Scientist: The target is a NUDIX domain-containing protein from Streptomyces, possibly a single domain of it: MRAPGHPLTAALLLRDTAGRVLLLHPRDRTYWQLPGGLVEANESPRAAARREAREETGLDIEPGPLHVVEWVPARTAGRRGRLAFVFTAPTLTAGQIAGIRLQPEEIDAYQLVPPSRAHVLLHPRIAARLRRGPYYREAPFPERTHS

The starting design is a 67-residue minibinder: NEIKKQFEEAVEKVKKLMKEGKTADEAFRALRPELEAFAPKFIPGGDEASQLTVATRIVVMVFEIYR

Structure prediction before any mutation:
């Protein structure tokens, strides 16, 4: 029997001096997202958050303390649950924001928005991660579609 | 009025794709040029990010309400 492997994702919670959150719009997706993505083989979640932010925005940000790690159960049969990491980061300077260079093949827009707007633009599960709370959390199981 | 009619037409196109089995992202990709052309009429004077938000939220709304 092999040990199960679970996917990991990692993201950065990047804010400006006004407390606005940096959101990215992945090309051809409906929801906005935090900078981030899948953790690669032999890569820590912290390293993945840094790498993804650099790839997506051109910013090389040393991640700060962990904000949350969330267990996300599988939504459908045959898929695996995952762990999602979100790290804090130092406040972005105006110079850093002015220097954002999107990866145009993958990210077609960005915006800095107040937290209340971030909660609307992000998928609700991702938005829930922005709230303060314990470091470890579990997303609820999806409701069954029949009884 | 004209904007309400155009909004309702956009909603119906998204609903059609949803009933055909497309995911929300697939529907957005298929209708993106139309939704982006419509979005400035819905929020005149809005910036590009706000207009993109309108376009994506039409799709999300349909998939959340009419699923």

How does it sit?

Colleague: Every structure here is modeled, and every statement about binding is a prediction from the computed interface, with nothing measured. The binder's second and third helices face the target. On helix 2, D25 forms a salt bridge with target R29 and hydrogen bonds with target T30, F28 lies across target H25 and the D28–T30 loop, and R32 pairs with target D28 and D108. Helix 3 runs past target H25, T30, Y31, W32, Q111 and L121.

Scientist: What does D25→L do to the binder?

Colleague: Predicted binding is reduced, and the working design stays as it is. The variant has no reliable docked position. Leucine is close to aspartate in size, but its side chain can neither pair with target R29 nor hydrogen-bond to target T30, which probably explains the loss.

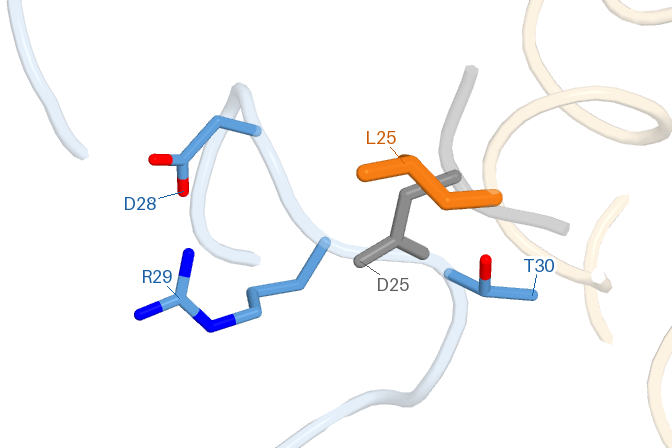
D25→L beside target D28, R29 and T30, with the old side chain gray, the new one orange and target residues blue. In every panel, a dashed line is a polar contact in that particular model; the description keeps to bonds found in a majority of the models.

Scientist: And A24→P/V60→A?

Colleague: Computed binding goes up, and this becomes the working design. Binder A24 only grazes target T30, whereas proline rests against it and makes a backbone hydrogen bond. On helix 3, the smaller A60 still touches target Y31, and binder T56 gains a hydrogen bond to target W32. The helices may settle more closely, though neither substitution can be credited alone.

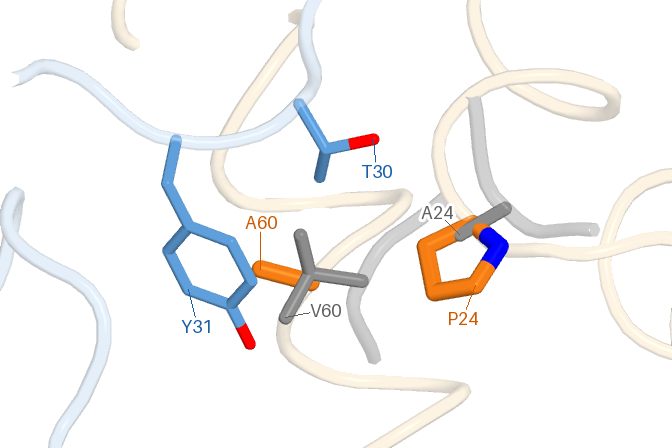
A24→P/V60→A with target T30 and Y31.

Scientist: What about I65→L, near the end of helix 3?

Colleague: It is predicted to be neutral and is not kept. Neither of these similar hydrophobic side chains makes lasting contact with the target.

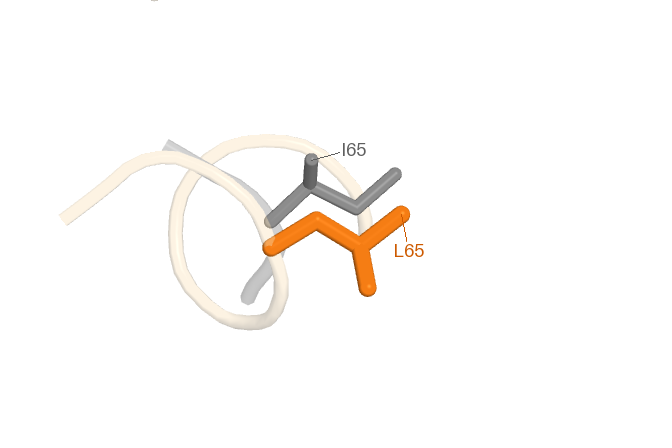
I65→L, with no target residue near enough to draw.

Scientist: How does R29→E/A49→S fare?

Colleague: It is predicted to impair binding severely. Beforehand, binder R29 lies against target D28 and binder A49 against target Q111; afterward, the model cannot place the binder with confidence. Glutamate beside an aspartate could be repulsive, but the serine may contribute too.

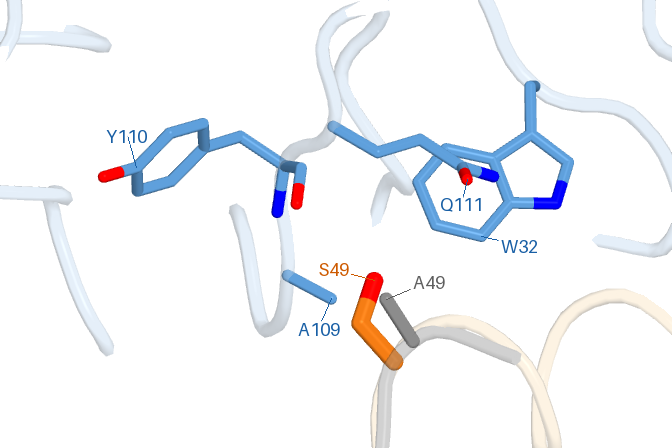
A49→S near target W32, A109, Y110 and Q111, with the variant overlaid on the earlier design's pose.

Scientist: Suppose the binder takes A60→E.

Colleague: Computed binding goes down sharply, and no dependable binding arrangement emerges. Alanine sits against the ring of target Y31. A longer, charged side chain probably crowds that spot and is costly to shield from water.

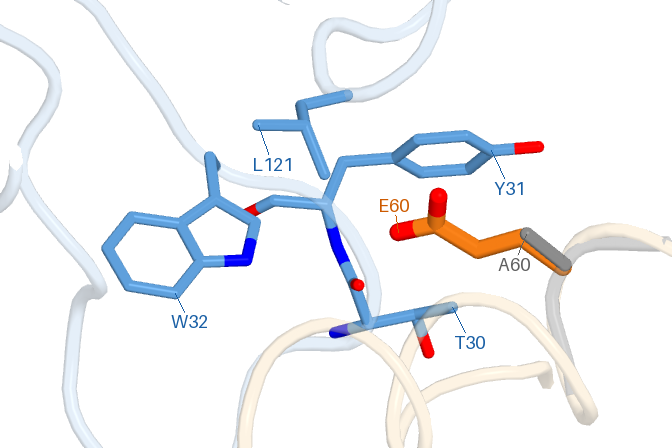
A60→E among target T30, Y31, W32 and L121, with the variant superimposed on the earlier design's pose.

Scientist: What happens with T53→S on helix 3?

Colleague: Predicted binding is improved, so serine joins the working design. Threonine hydrogen-bonds to target Q111 and touches target L121. Serine keeps the L121 contact and meets target W32, while binder S50 takes over the bond to Q111. Binder T56 also comes against W32, although binder R57 leaves L121. Removing a methyl group may let the helix fit closer to the tryptophan.

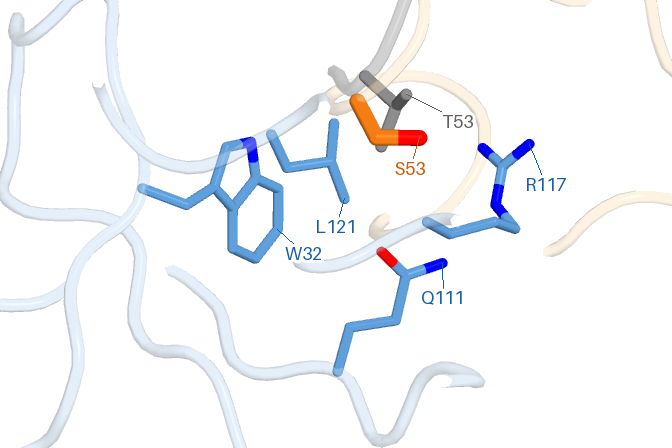
T53→S with target W32, Q111, R117 and L121.

Scientist: And I3→V, in helix 1?

Colleague: Predicted binding is essentially unchanged, and isoleucine stays. Neither residue engages the target, so the interface has little reason to respond.

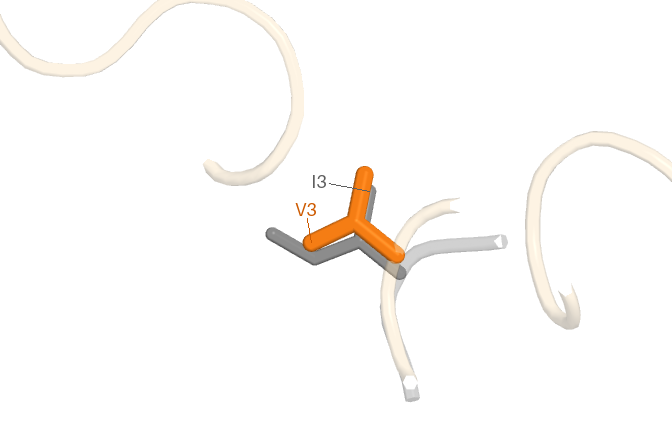
I3→V, with no target residue within drawing range.

Scientist: What comes of R29→K/E48→R/A49→V?

Colleague: That variant is superior by the score, and all three substitutions carry forward. Binder K29 lies against target D28 as arginine does, V49 offers target Q111 more surface than alanine, and position 48 has no persistent contact either way. The hydrogen bond to Q111 passes from binder S50 to S53, which leaves target W32. Binder R32 loses its pairing with D28 but keeps target D108. Fuller packing or a more positive charge might help, but the contacts don't settle it.

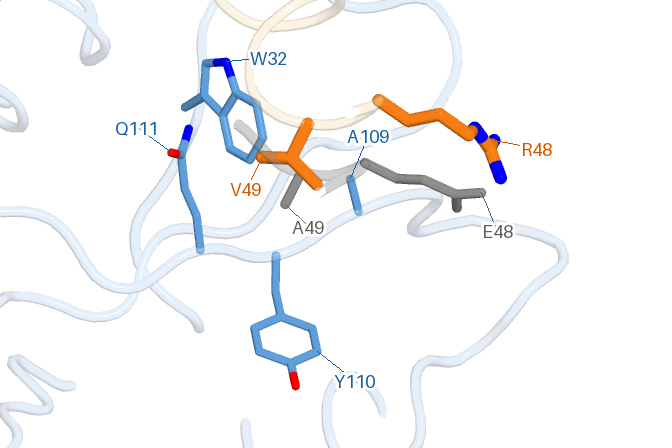
E48→R and A49→V near target W32, A109, Y110 and Q111.

Scientist: How about R32→Y on helix 2?

Colleague: It is predicted to be deleterious. Arginine forms a salt bridge with target D108, while uncharged tyrosine finds no steady partner. Binder R48 pairs with D108 instead, but comes close to the like charge of target R27. Binder P24 also loses its packing against target T30, and binder R57 lets go of target V120, so the replacement bridge apparently does not compensate.

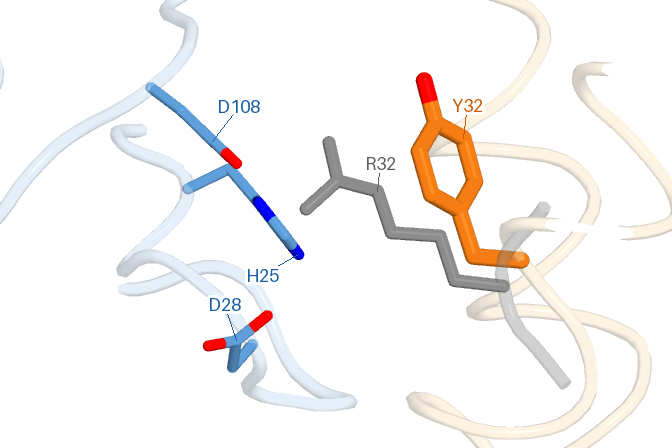
R32→Y with target H25, D28 and D108.

Scientist: And K29→R/R32→K, exchanging those two residues?

Colleague: Computed binding goes down. Binder position 29 still touches target D28, and binder T56 adds contact with target H25, but K32 pairs with D28 in place of target D108. Losing the link to D108 is a plausible cause, though two things change at once.

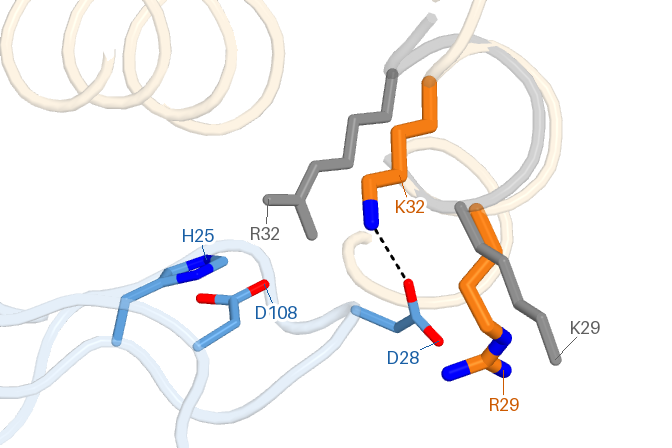
K29→R/R32→K beside target H25, D28 and D108.

Scientist: What does R32→K/F42→A give?

Colleague: It is inferior by the score. Lysine again trades target D108 for D28, while binder position 42 stays off the interface with either residue. Removing phenylalanine could affect the binder's own packing, but the recurring switch suggests that arginine's longer reach and broad charged tip suit D108.

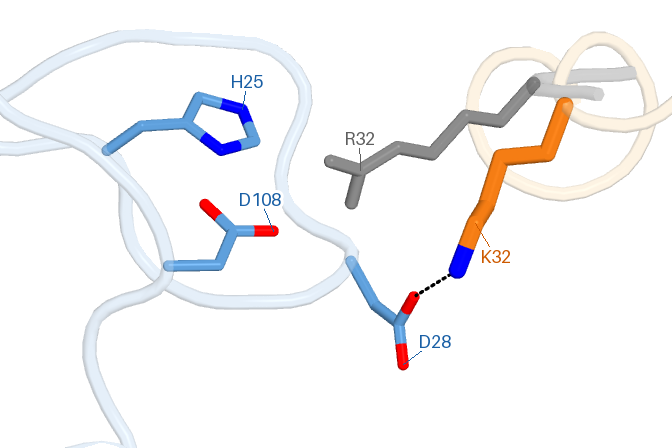
R32→K near target H25, D28 and D108.

Scientist: What is the outcome of D25→E?

Colleague: Predicted binding is greatly reduced, and the binder's placement becomes uncertain. Aspartate pairs with target R29 while hydrogen-bonding to both the side chain and backbone of target T30. Glutamate keeps the charge, but its extra methylene probably puts the carboxylate out of register. With the leucine result, that suggests length and chemistry both matter.

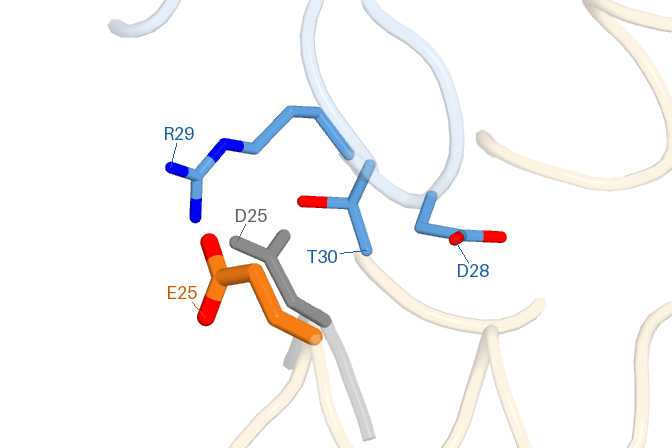
D25→E with target D28, R29 and T30.

Scientist: And V49→P/S53→T?

Colleague: The pair is predicted to impair binding. Proline still touches target Q111, and threonine keeps the hydrogen bond to it while adding contact with target L121. Binder R32 regains target D28, but binder T56 loses its packing against target W32. That fits the earlier preference for serine, although proline could also disturb helix 3.

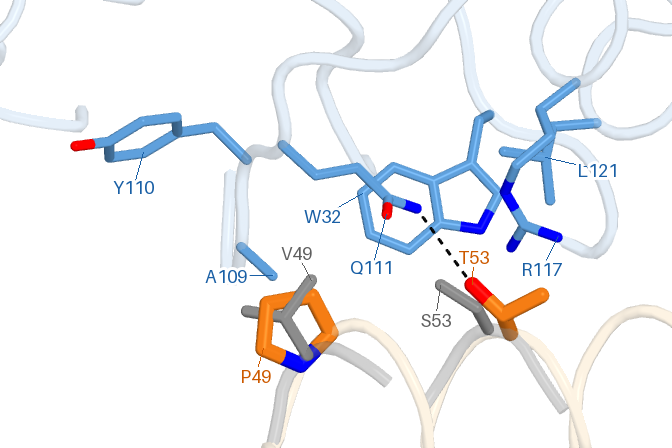
V49→P/S53→T with target W32, A109, Y110, Q111, R117 and L121.

Scientist: Does Q51→R change anything?

Colleague: Computed binding stays about level, and glutamine remains. This helix 3 position has no stable target contact before or after, so the added charge seems to have nothing to act on.

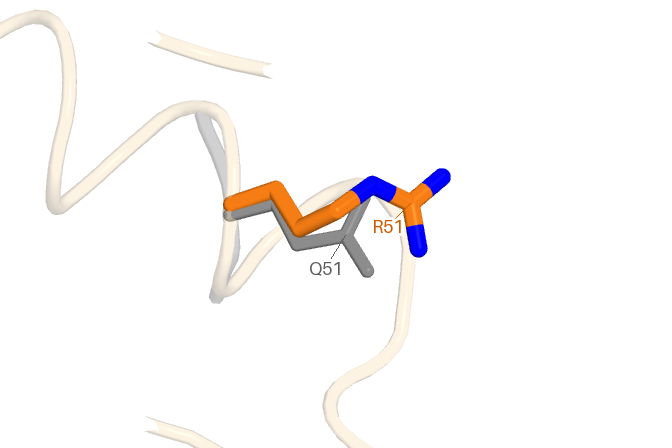
Q51→R, with no target residue close enough to show.

Scientist: What about D25→T/R57→I?

Colleague: It is predicted to be strongly deleterious. Threonine merely brushes target D28, R29 and T30, without aspartate's salt bridge or hydrogen bonds. Isoleucine meets target L121 but gives up arginine's contact with target V120, including a hydrogen bond to its backbone. Binder T56 gains contacts with T30 and L121, while binder P24 loses its packing on T30 and binder E64 its hydrogen bond to target Y31. The other position 25 variants make that substitution the likelier cause, but R57→I may add to it.

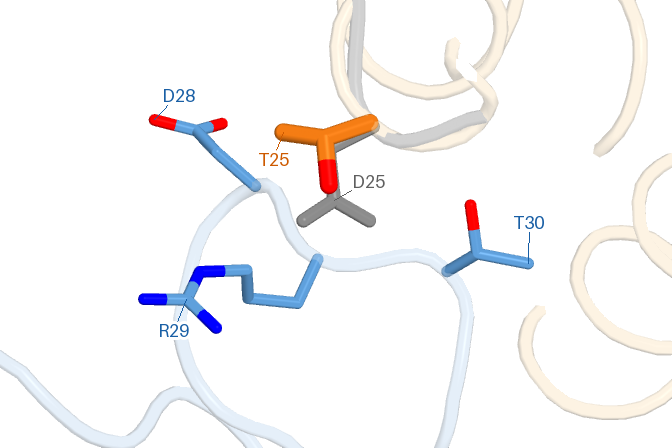
D25→T beside target D28, R29 and T30.

Scientist: And K29→R by itself?

Colleague: Predicted binding is effectively unchanged, so lysine stays. Either basic side chain lies against target D28. This points to R32→K as the cause of the loss when the two are exchanged, and to positions 48 or 49 as the source of the triple variant's gain.

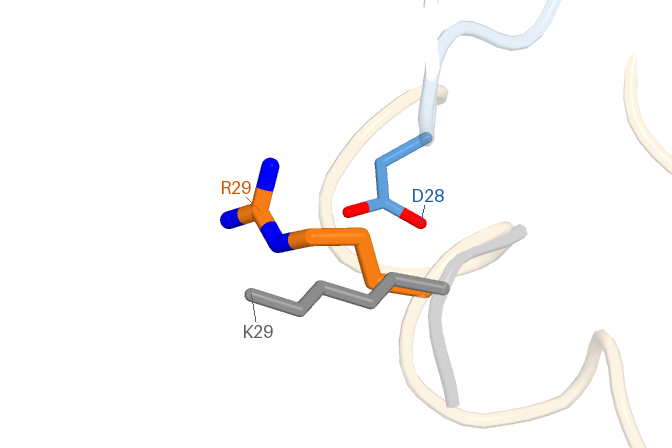
K29→R next to target D28.

Scientist: How does A60→Q turn out?

Colleague: Computed binding goes down steeply. Glutamine keeps alanine's contact with target Y31, adds target T30, and hydrogen-bonds to the backbones of T30 and target L121, so the contacts alone don't explain the drop. Since glutamate also fares badly, I infer that this spot has little tolerance for a long polar side chain, charged or not.

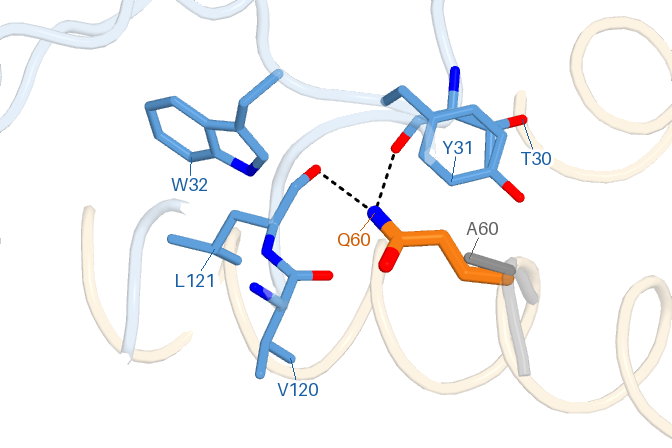
A60→Q among target T30, Y31, W32, V120 and L121.

Scientist: What does T56→V do?

Colleague: Predicted binding is reduced. Valine has nearly threonine's shape and still touches target T30 and W32, but it lacks the hydroxyl that hydrogen-bonds to W32. Binder P24 and F28 also lose packing against target T30 and D28, respectively. The hydroxyl probably helps hold the binder in register.

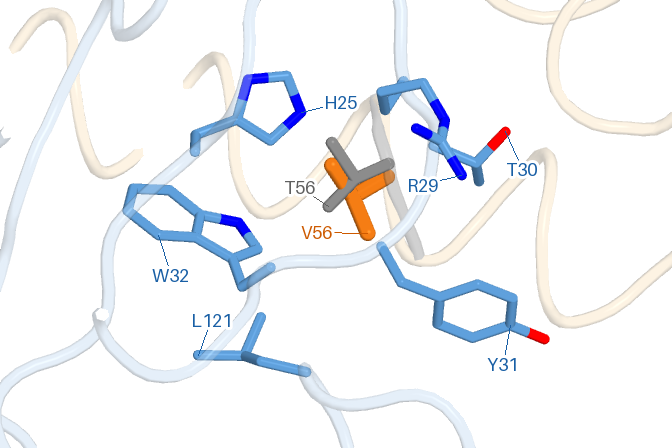
T56→V with target H25, R29, T30, Y31, W32 and L121.

Scientist: And F28→L/V59→L?

Colleague: That variant is far inferior by the score, with no trustworthy docking. Binder F28 spreads over target H25, D28, R29 and T30, and binder V59 meets T30. Leucine may cover too little at 28 and take too much room at 59, but the effects cannot be separated.

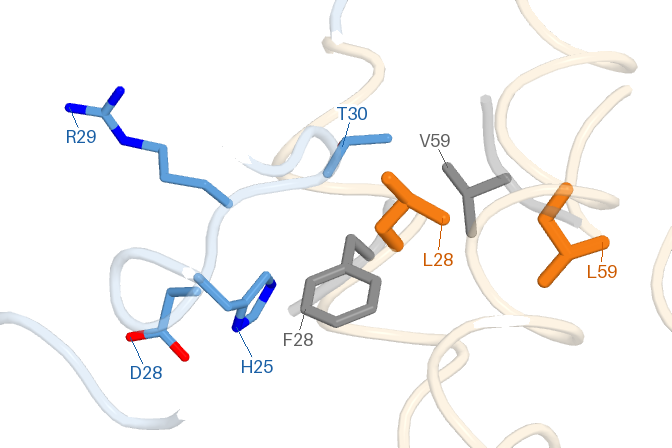
F28→L/V59→L near target H25, D28, R29 and T30, with the variant placed on the earlier design's pose.

Scientist: Which design is best overall?

Colleague: The working design, carrying A24→P/R29→K/E48→R/A49→V/T53→S/V60→A. Its predicted binding is greatly improved over the start, and its interface is modeled with confidence.

Its sequence is: NEIKKQFEEAVEKVKKLMKEGKTPDEAFKALRPELEAFAPKFIPGGDRVSQLSVATRIVAMVFEIYR

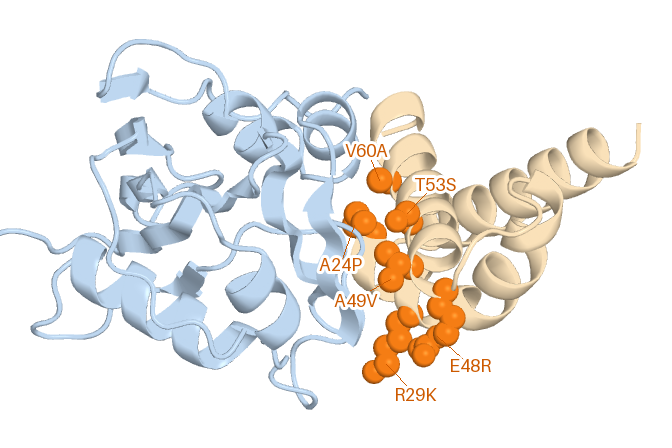
The whole final complex, with the target pale blue, the binder pale orange and side chains that differ from the start as orange spheres.

Scientist: So what does this target want from a binder?

Colleague: The predictions favor a close fit around the target's D28–W32 loop. On binder helix 2, that means aspartate at 25 for target R29 and T30, arginine at 32 for target D108, and either lysine or arginine at 29 beside target D28. Proline at 24 and an aromatic ring at 28 belong to the favored arrangement, though neither is tested alone.

On helix 3, they favor serine at 53 near target Q111, threonine's hydroxyl at 56 for target W32, and a small nonpolar residue at 60 against target Y31. Binder V49, L52, R57, V59 and E64 complete the interface, with their individual contributions unresolved. Binder positions 3, 51 and 65 tolerate the substitutions tried.

The predictions argue against replacing binder D25, even with glutamate, against tyrosine or lysine at 32, against removing the hydroxyl at 56, and against long polar side chains at 60. More tentatively, they disfavor an acid facing target D28.